# Fitting a helical minibinder to a bacterial thioesterase domain

How can a small bundle of helices grip a surface made of helix, strand and loop? The site on this bacterial thioesterase domain-containing protein mixes oily side chains, which favor burial, with charges and backbone groups, which need polar partners when they lose their water.

The target sequence is: MSEHKPPTHEDVIEYLRDIEPRTVHQTLGLRITRFAAEGCVVETEVDARLFQHAGIVHGGIYALMAESAASTAAAFAVDVSQFRVAGQEISCSHVRPATGGSLRAEARLIHRGKSSLVYLADVENDGKLVSTCRITMAVRPLAG

The 87-residue starting binder is: SEFKDEIKGYLAKLRKAFDKGVAEDDLQLIKNNVLPLLLIVIEYVLDSGARSLYTDEEWNAFEAMKEKIKTGKATKQDVKDFFDLNQ

All structures and binding outcomes here come from computation, and none is measured.

At the start, the binder's first two helices supply most of the contacts, resting against target Phe35, Phe76, Val80 and their neighbors. Each trial alters the current lead, initially this starting design, and is compared with it.

## Trial 1: K20E/K76R

Is K20E/K76R predicted to bind better or worse than the current lead? Far worse. Binder Lys20, in helix 1, hydrogen-bonds to the backbone of target Ser81, while binder Lys76, in helix 4, only grazes the target. The variant cannot be placed reliably, so neither the charge reversal nor the arginine can be singled out.

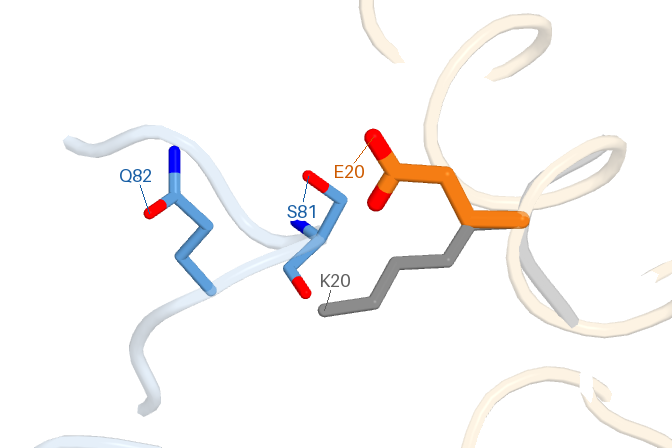
K20E is overlaid on the earlier pose near target Ser81 and Gln82, with the old side chain gray, the new one orange and target residues blue. These views use one predicted model apiece and draw its polar contacts as dashes; a bond that most other predictions lack is treated as absent in the text.

## Trial 2: N33G

How does N33G change the modelled interaction? It likely makes no difference. Binder Asn33, in helix 2, hydrogen-bonds to the backbone of target Val80, which glycine merely brushes. That bond alone seems to add little.

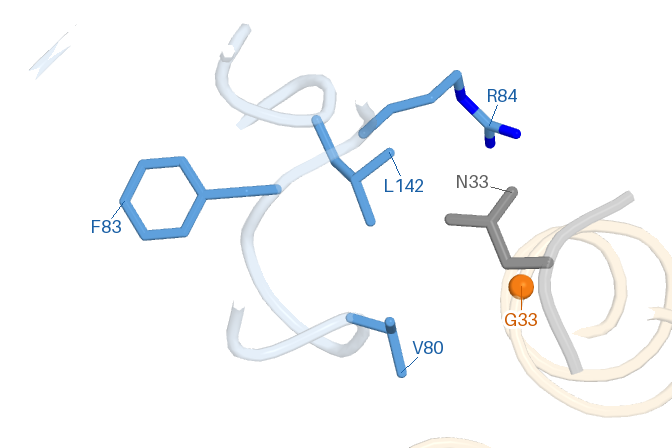
N33G is shown with target Val80, Phe83, Arg84 and Leu142.

## Trial 3: I69V

Is the I69V variant expected to bind worse? No, about equally. Binder Ile69, in helix 3, skims target Ile19 and Glu20, and valine still skims Ile19. So peripheral a position probably has little to lose with one carbon.

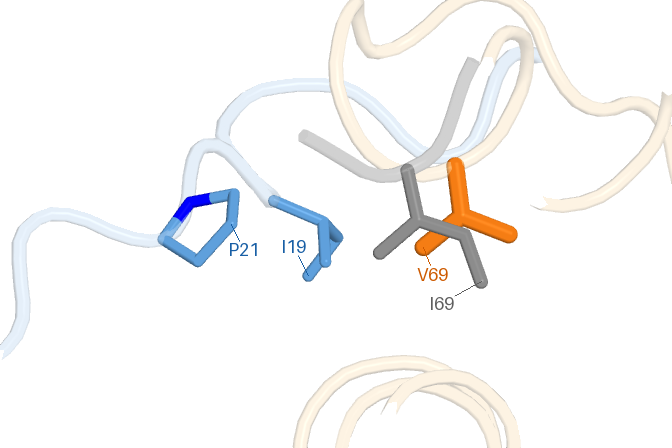
I69V is shown with target Ile19 and Pro21.

## Trial 4: N33F

Is N33F a help, a hindrance or neither for predicted binding? A hindrance. Phenylalanine cannot make the binder asparagine's hydrogen bond to target Val80, and no dependable pose emerges. Since glycine also lacks that bond, the ring's bulk is the likelier problem.

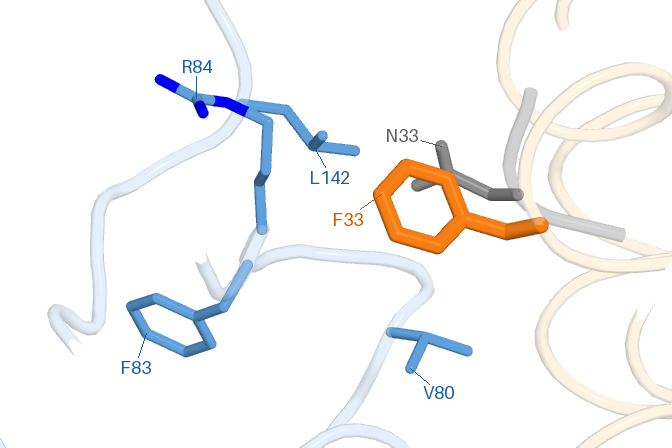
N33F is shown with target Val80, Phe83, Arg84 and Leu142.

## Trial 5: L35F

Does computed binding suffer with L35F? No, it improves. Binder Leu35, in helix 2, lies against target Ile19, whereas phenylalanine meets Ile13 and Tyr15 in a target loop. The pose shifts: binder Ile30 reaches target Ile13, binder Ile69 reaches Tyr15, and binder Ala74 forms a backbone hydrogen bond with Ile13. The broad ring plausibly suits these aliphatic and aromatic partners and draws the loop closer. This variant becomes the current lead.

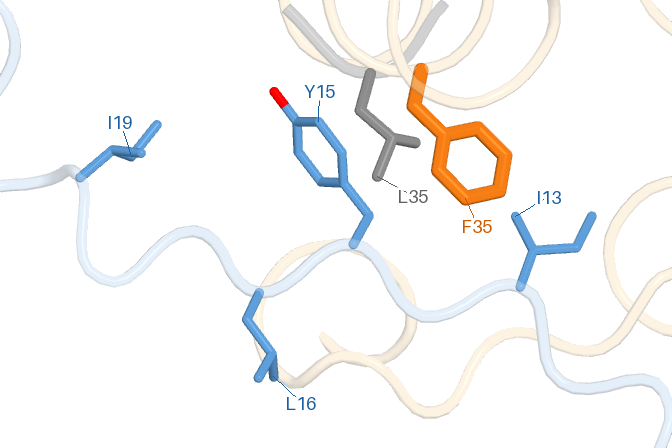
L35F is shown with target Ile13, Tyr15, Leu16 and Ile19.

## Trial 6: K31R

Should K31R bind better or worse in the model? Neither; about the same. Binder Lys31, in helix 2, lightly touches the same target loop, and arginine adds a hydrogen bond to the backbone of Glu14. That bond may simply replace one with water, and lysine stays.

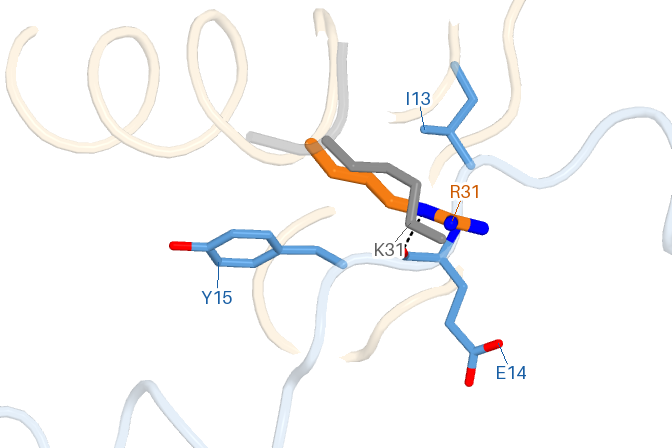
K31R is shown with target Ile13, Glu14 and Tyr15.

## Trial 7: N33Q

What does N33Q do to the predicted interaction? It strengthens it. Binder Gln33 keeps the hydrogen bond to the backbone of target Val80, adds another to that of Phe83, and rests on Arg84 and Leu142. Binder Leu14 also gains contact with target Phe76. One extra methylene apparently lets the amide reach both backbone partners while staying slender. Gln33 joins Phe35 in the current lead.

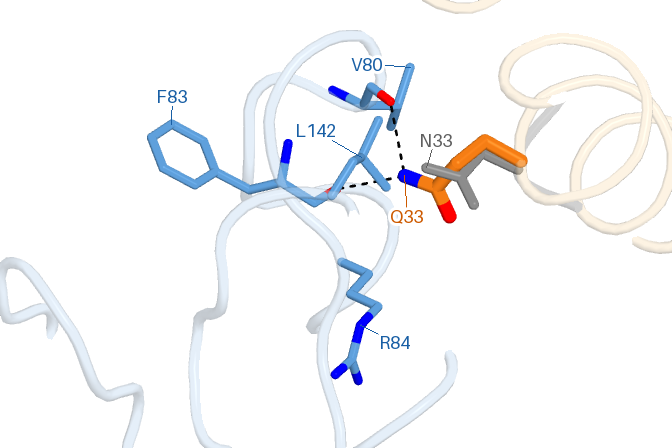
N33Q is shown with target Val80, Phe83, Arg84 and Leu142.

## Trial 8: Q33Y/F35N

Is Q33Y/F35N predicted to bind worse? Yes, far worse. Binder Tyr33 still hydrogen-bonds to target Phe83 but no longer to Val80, and binder Asn35 abandons target Ile13 and Tyr15. In the shifted pose, binder Ile30 and Pro36 also leave that loop. A new salt bridge from binder Lys16 to target Asp79 evidently does not compensate. Either substitution could be responsible, or both.

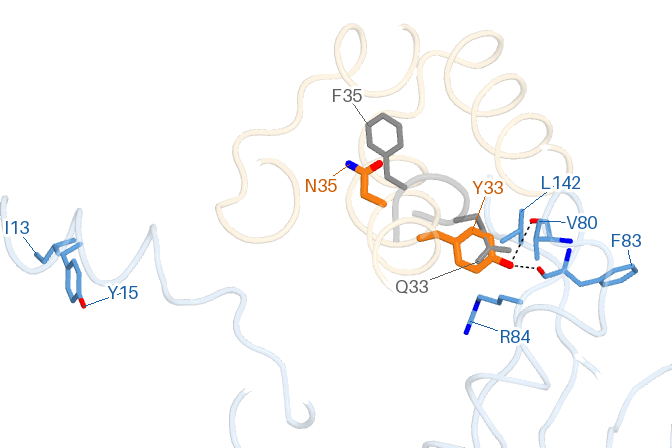
Q33Y/F35N is shown with target Ile13, Tyr15, Val80, Phe83, Arg84 and Leu142.

## Trial 9: P36L

Does the model count P36L as a help, a hindrance or neither? A major hindrance. Binder Pro36, in helix 2, sits against target Tyr15, while leucine contacts Ile19 instead. Binder Phe35 trades target Ile13 and Tyr15 for Leu16, and binder Ile30 loses Ile13. Proline's compact ring, or the way it shapes the helix, may keep these neighbors aligned with the loop.

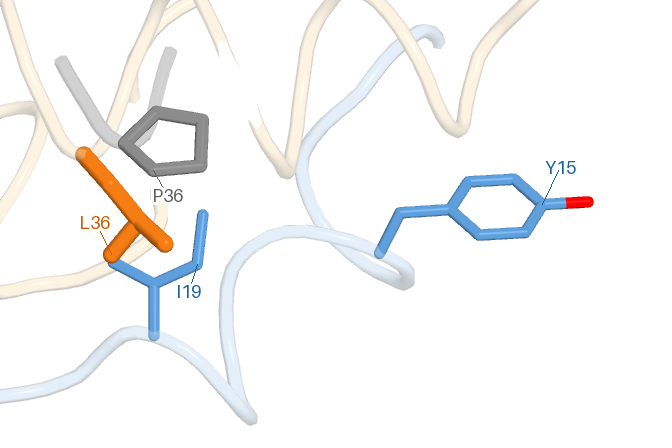
P36L is shown with target Tyr15 and Ile19.

## Trial 10: I40V

With I40V, would predicted binding suffer? No, it holds steady. Both side chains rest on target Phe35 from the binder's helix 2, so the smaller one appears sufficient. The current lead keeps isoleucine.

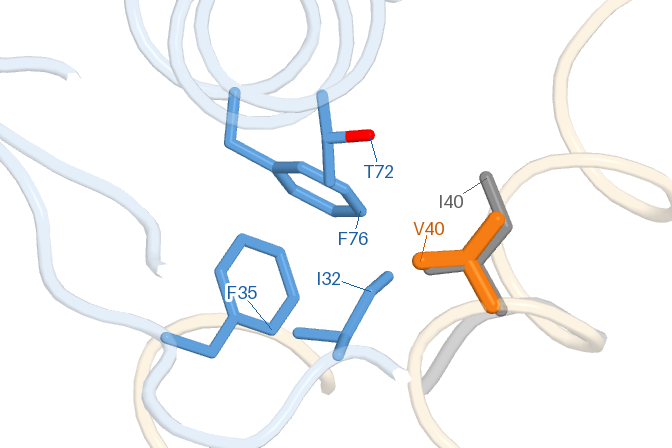
I40V is shown with target Ile32, Phe35, Thr72 and Phe76.

## Trial 11: N86L

Is N86L expected to bind better or worse? About the same. At this end of binder helix 4, neither residue has a lasting target contact, so the added hydrophobic surface finds no partner there. Binder Leu39 loses contact with target Tyr15 at no apparent cost.

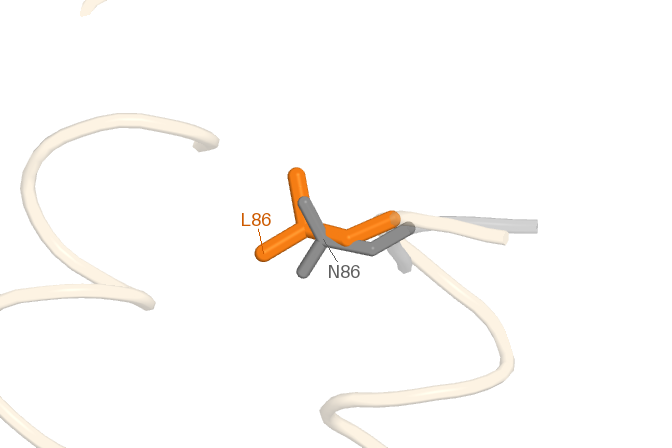
N86L is shown with no target residue near enough to draw.

## Trial 12: A17K

How does A17K affect the computed interaction? It weakens it greatly. Binder Ala17, in helix 1, fits against target Ser81, and the lysine variant yields no trustworthy pose. A long, charged side chain probably cannot fit where a methyl group does.

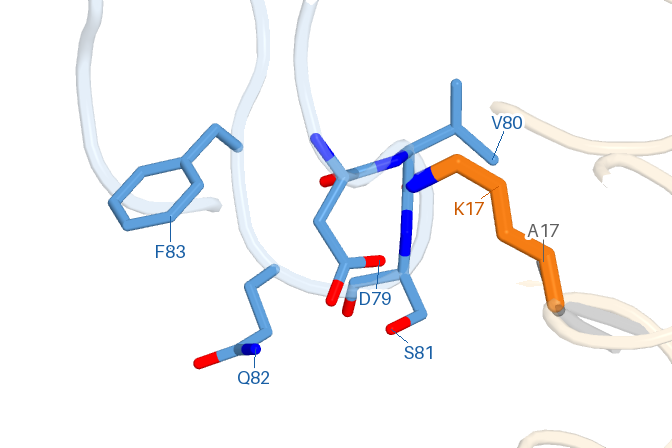
A17K is overlaid on the earlier pose beside target Asp79, Val80, Ser81, Gln82 and Phe83.

## Trial 13: L37I/K76W

Does the model have L37I/K76W binding worse? Yes, much worse. In binder helix 2, isoleucine retains Leu37's contacts with target Ala75, Phe76 and Val80. Binder Lys76 by now lies on target Ile13 and shares a backbone hydrogen bond with Asp11; tryptophan loses both and meets Pro7. The pose shifts, and binder Lys13 and Leu14 release target Phe76. Suspicion falls on tryptophan, though the pairing leaves this unproven.

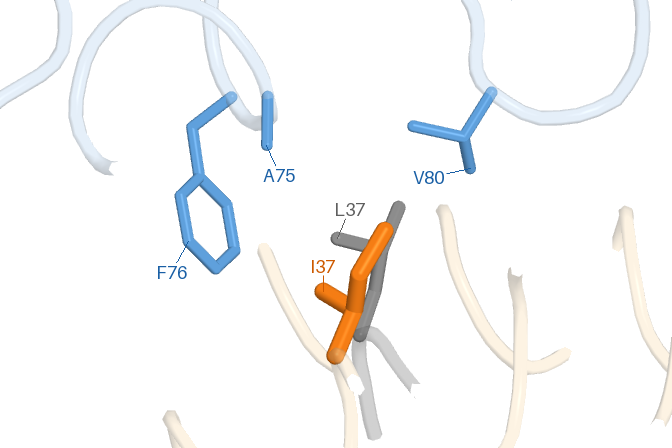
L37I is shown with target Ala75, Phe76 and Val80.

## Trial 14: K76M

Is K76M predicted to help, hinder or do neither? It hinders. Binder Met76 contacts target Val12, giving up Ile13 and the backbone bond to Asp11. As the pose moves, binder Ile30, Phe35 and Pro36 all lose loop contacts. Methionine resembles lysine in shape but is uncharged, so lysine's charge may help position it near acidic target Glu10 and Asp11, although no salt bridge is seen.

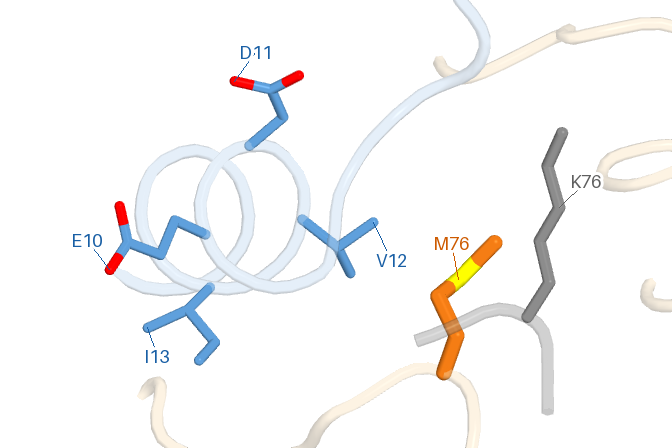
K76M is shown with target Glu10, Asp11, Val12 and Ile13.

## Trial 15: K70R/G72L

Does modelled binding suffer under K70R/G72L? Yes, it does. Binder position 70, in helix 3, stays marginal with either residue. In the following loop, Gly72 hardly meets the target, while leucine presses on target Leu16 and Arg17. The pose shifts, separating binder Ile30 from target Ile13 and binder Phe35 from Tyr15. The added bulk may displace the loop, but neither substitution is tested alone.

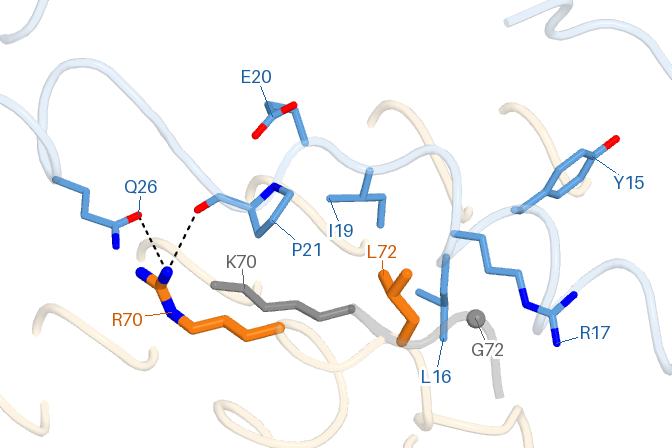
K70R/G72L is shown with target residues including Tyr15, Leu16, Arg17, Glu20, Pro21 and Gln26.

## Trial 16: K20I

Is K20I computed to bind better or worse? Neither, really. In the current lead, binder Lys20 only grazes target Ser81 and Gln82, and isoleucine likewise grazes Ser81. A positive charge seems unnecessary here, though glutamate could still be unwelcome.

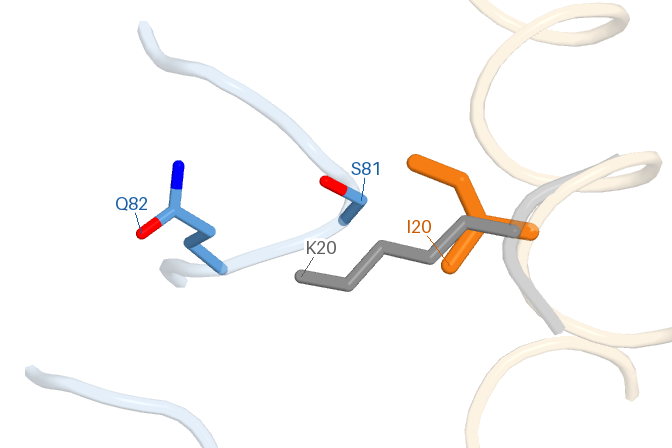
K20I is shown with target Ser81 and Gln82.

## Trial 17: Y10L/L39N

How does Y10L/L39N change the predicted interaction? It strengthens it. In binder helix 1, Leu10 keeps tyrosine's packing on target Phe35 and Phe76 but gives up hydrogen bonds to the backbone from Phe35 to Ala37. In helix 2, binder position 39 exchanges contact with target Tyr15 for a hydrogen bond to Glu20, whose carboxylate suits an amide donor. The gain belongs to the pair, and both are kept.

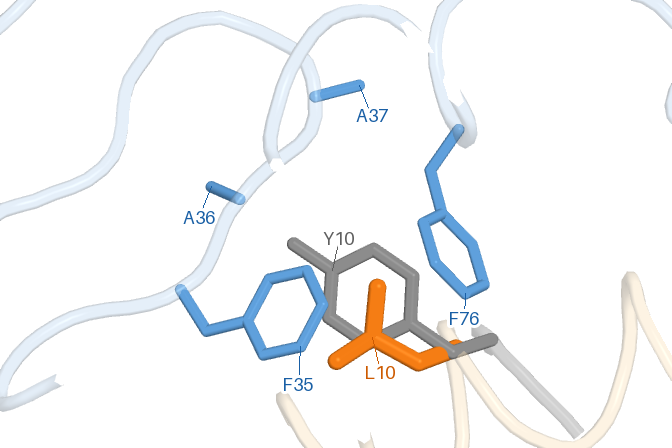
Y10L is shown with target Phe35, Ala36, Ala37 and Phe76.

## What this target wants

The best design carries Y10L/N33Q/L35F/L39N and is predicted to bind far better than the start, with a confidently modelled interface.

Its sequence is: SEFKDEIKGLLAKLRKAFDKGVAEDDLQLIKNQVFPLLNIVIEYVLDSGARSLYTDEEWNAFEAMKEKIKTGKATKQDVKDFFDLNQ

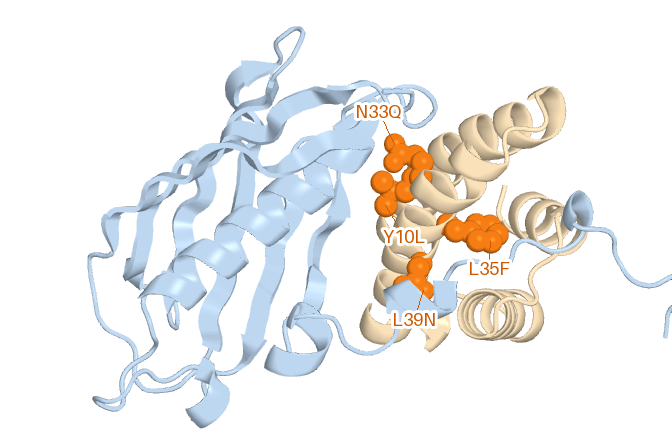
The final complex shows the target in pale blue, the binder in pale orange and the substituted side chains as orange spheres.

The predictions favor two hydrophobic patches. Binder Leu10, Leu14, Leu37, Ile40, Val41 and Tyr44 cover the region around target Phe35 and Phe76, with valine also acceptable at 40. Binder Ile30, an aromatic Phe35 and a compact Pro36 hold the target's Ile13 and Tyr15, while binder Ala74 and Lys76 secure that loop's backbone.

Around these patches, the favored design has a small residue at binder position 17, a glutamine at 33 reaching the backbone of target Val80 and Phe83, and an asparagine at 39 facing target Glu20, though that last choice is tested only alongside Leu10. Binder Glu43 remains near Glu20, a like-charge pairing left untested.

The predictions disfavor lysine at binder position 17, phenylalanine at 33, leucine at 36 and methionine at 76. Above all, they argue against substitutions that loosen the hold on target Ile13 and Tyr15, even when new contacts appear elsewhere.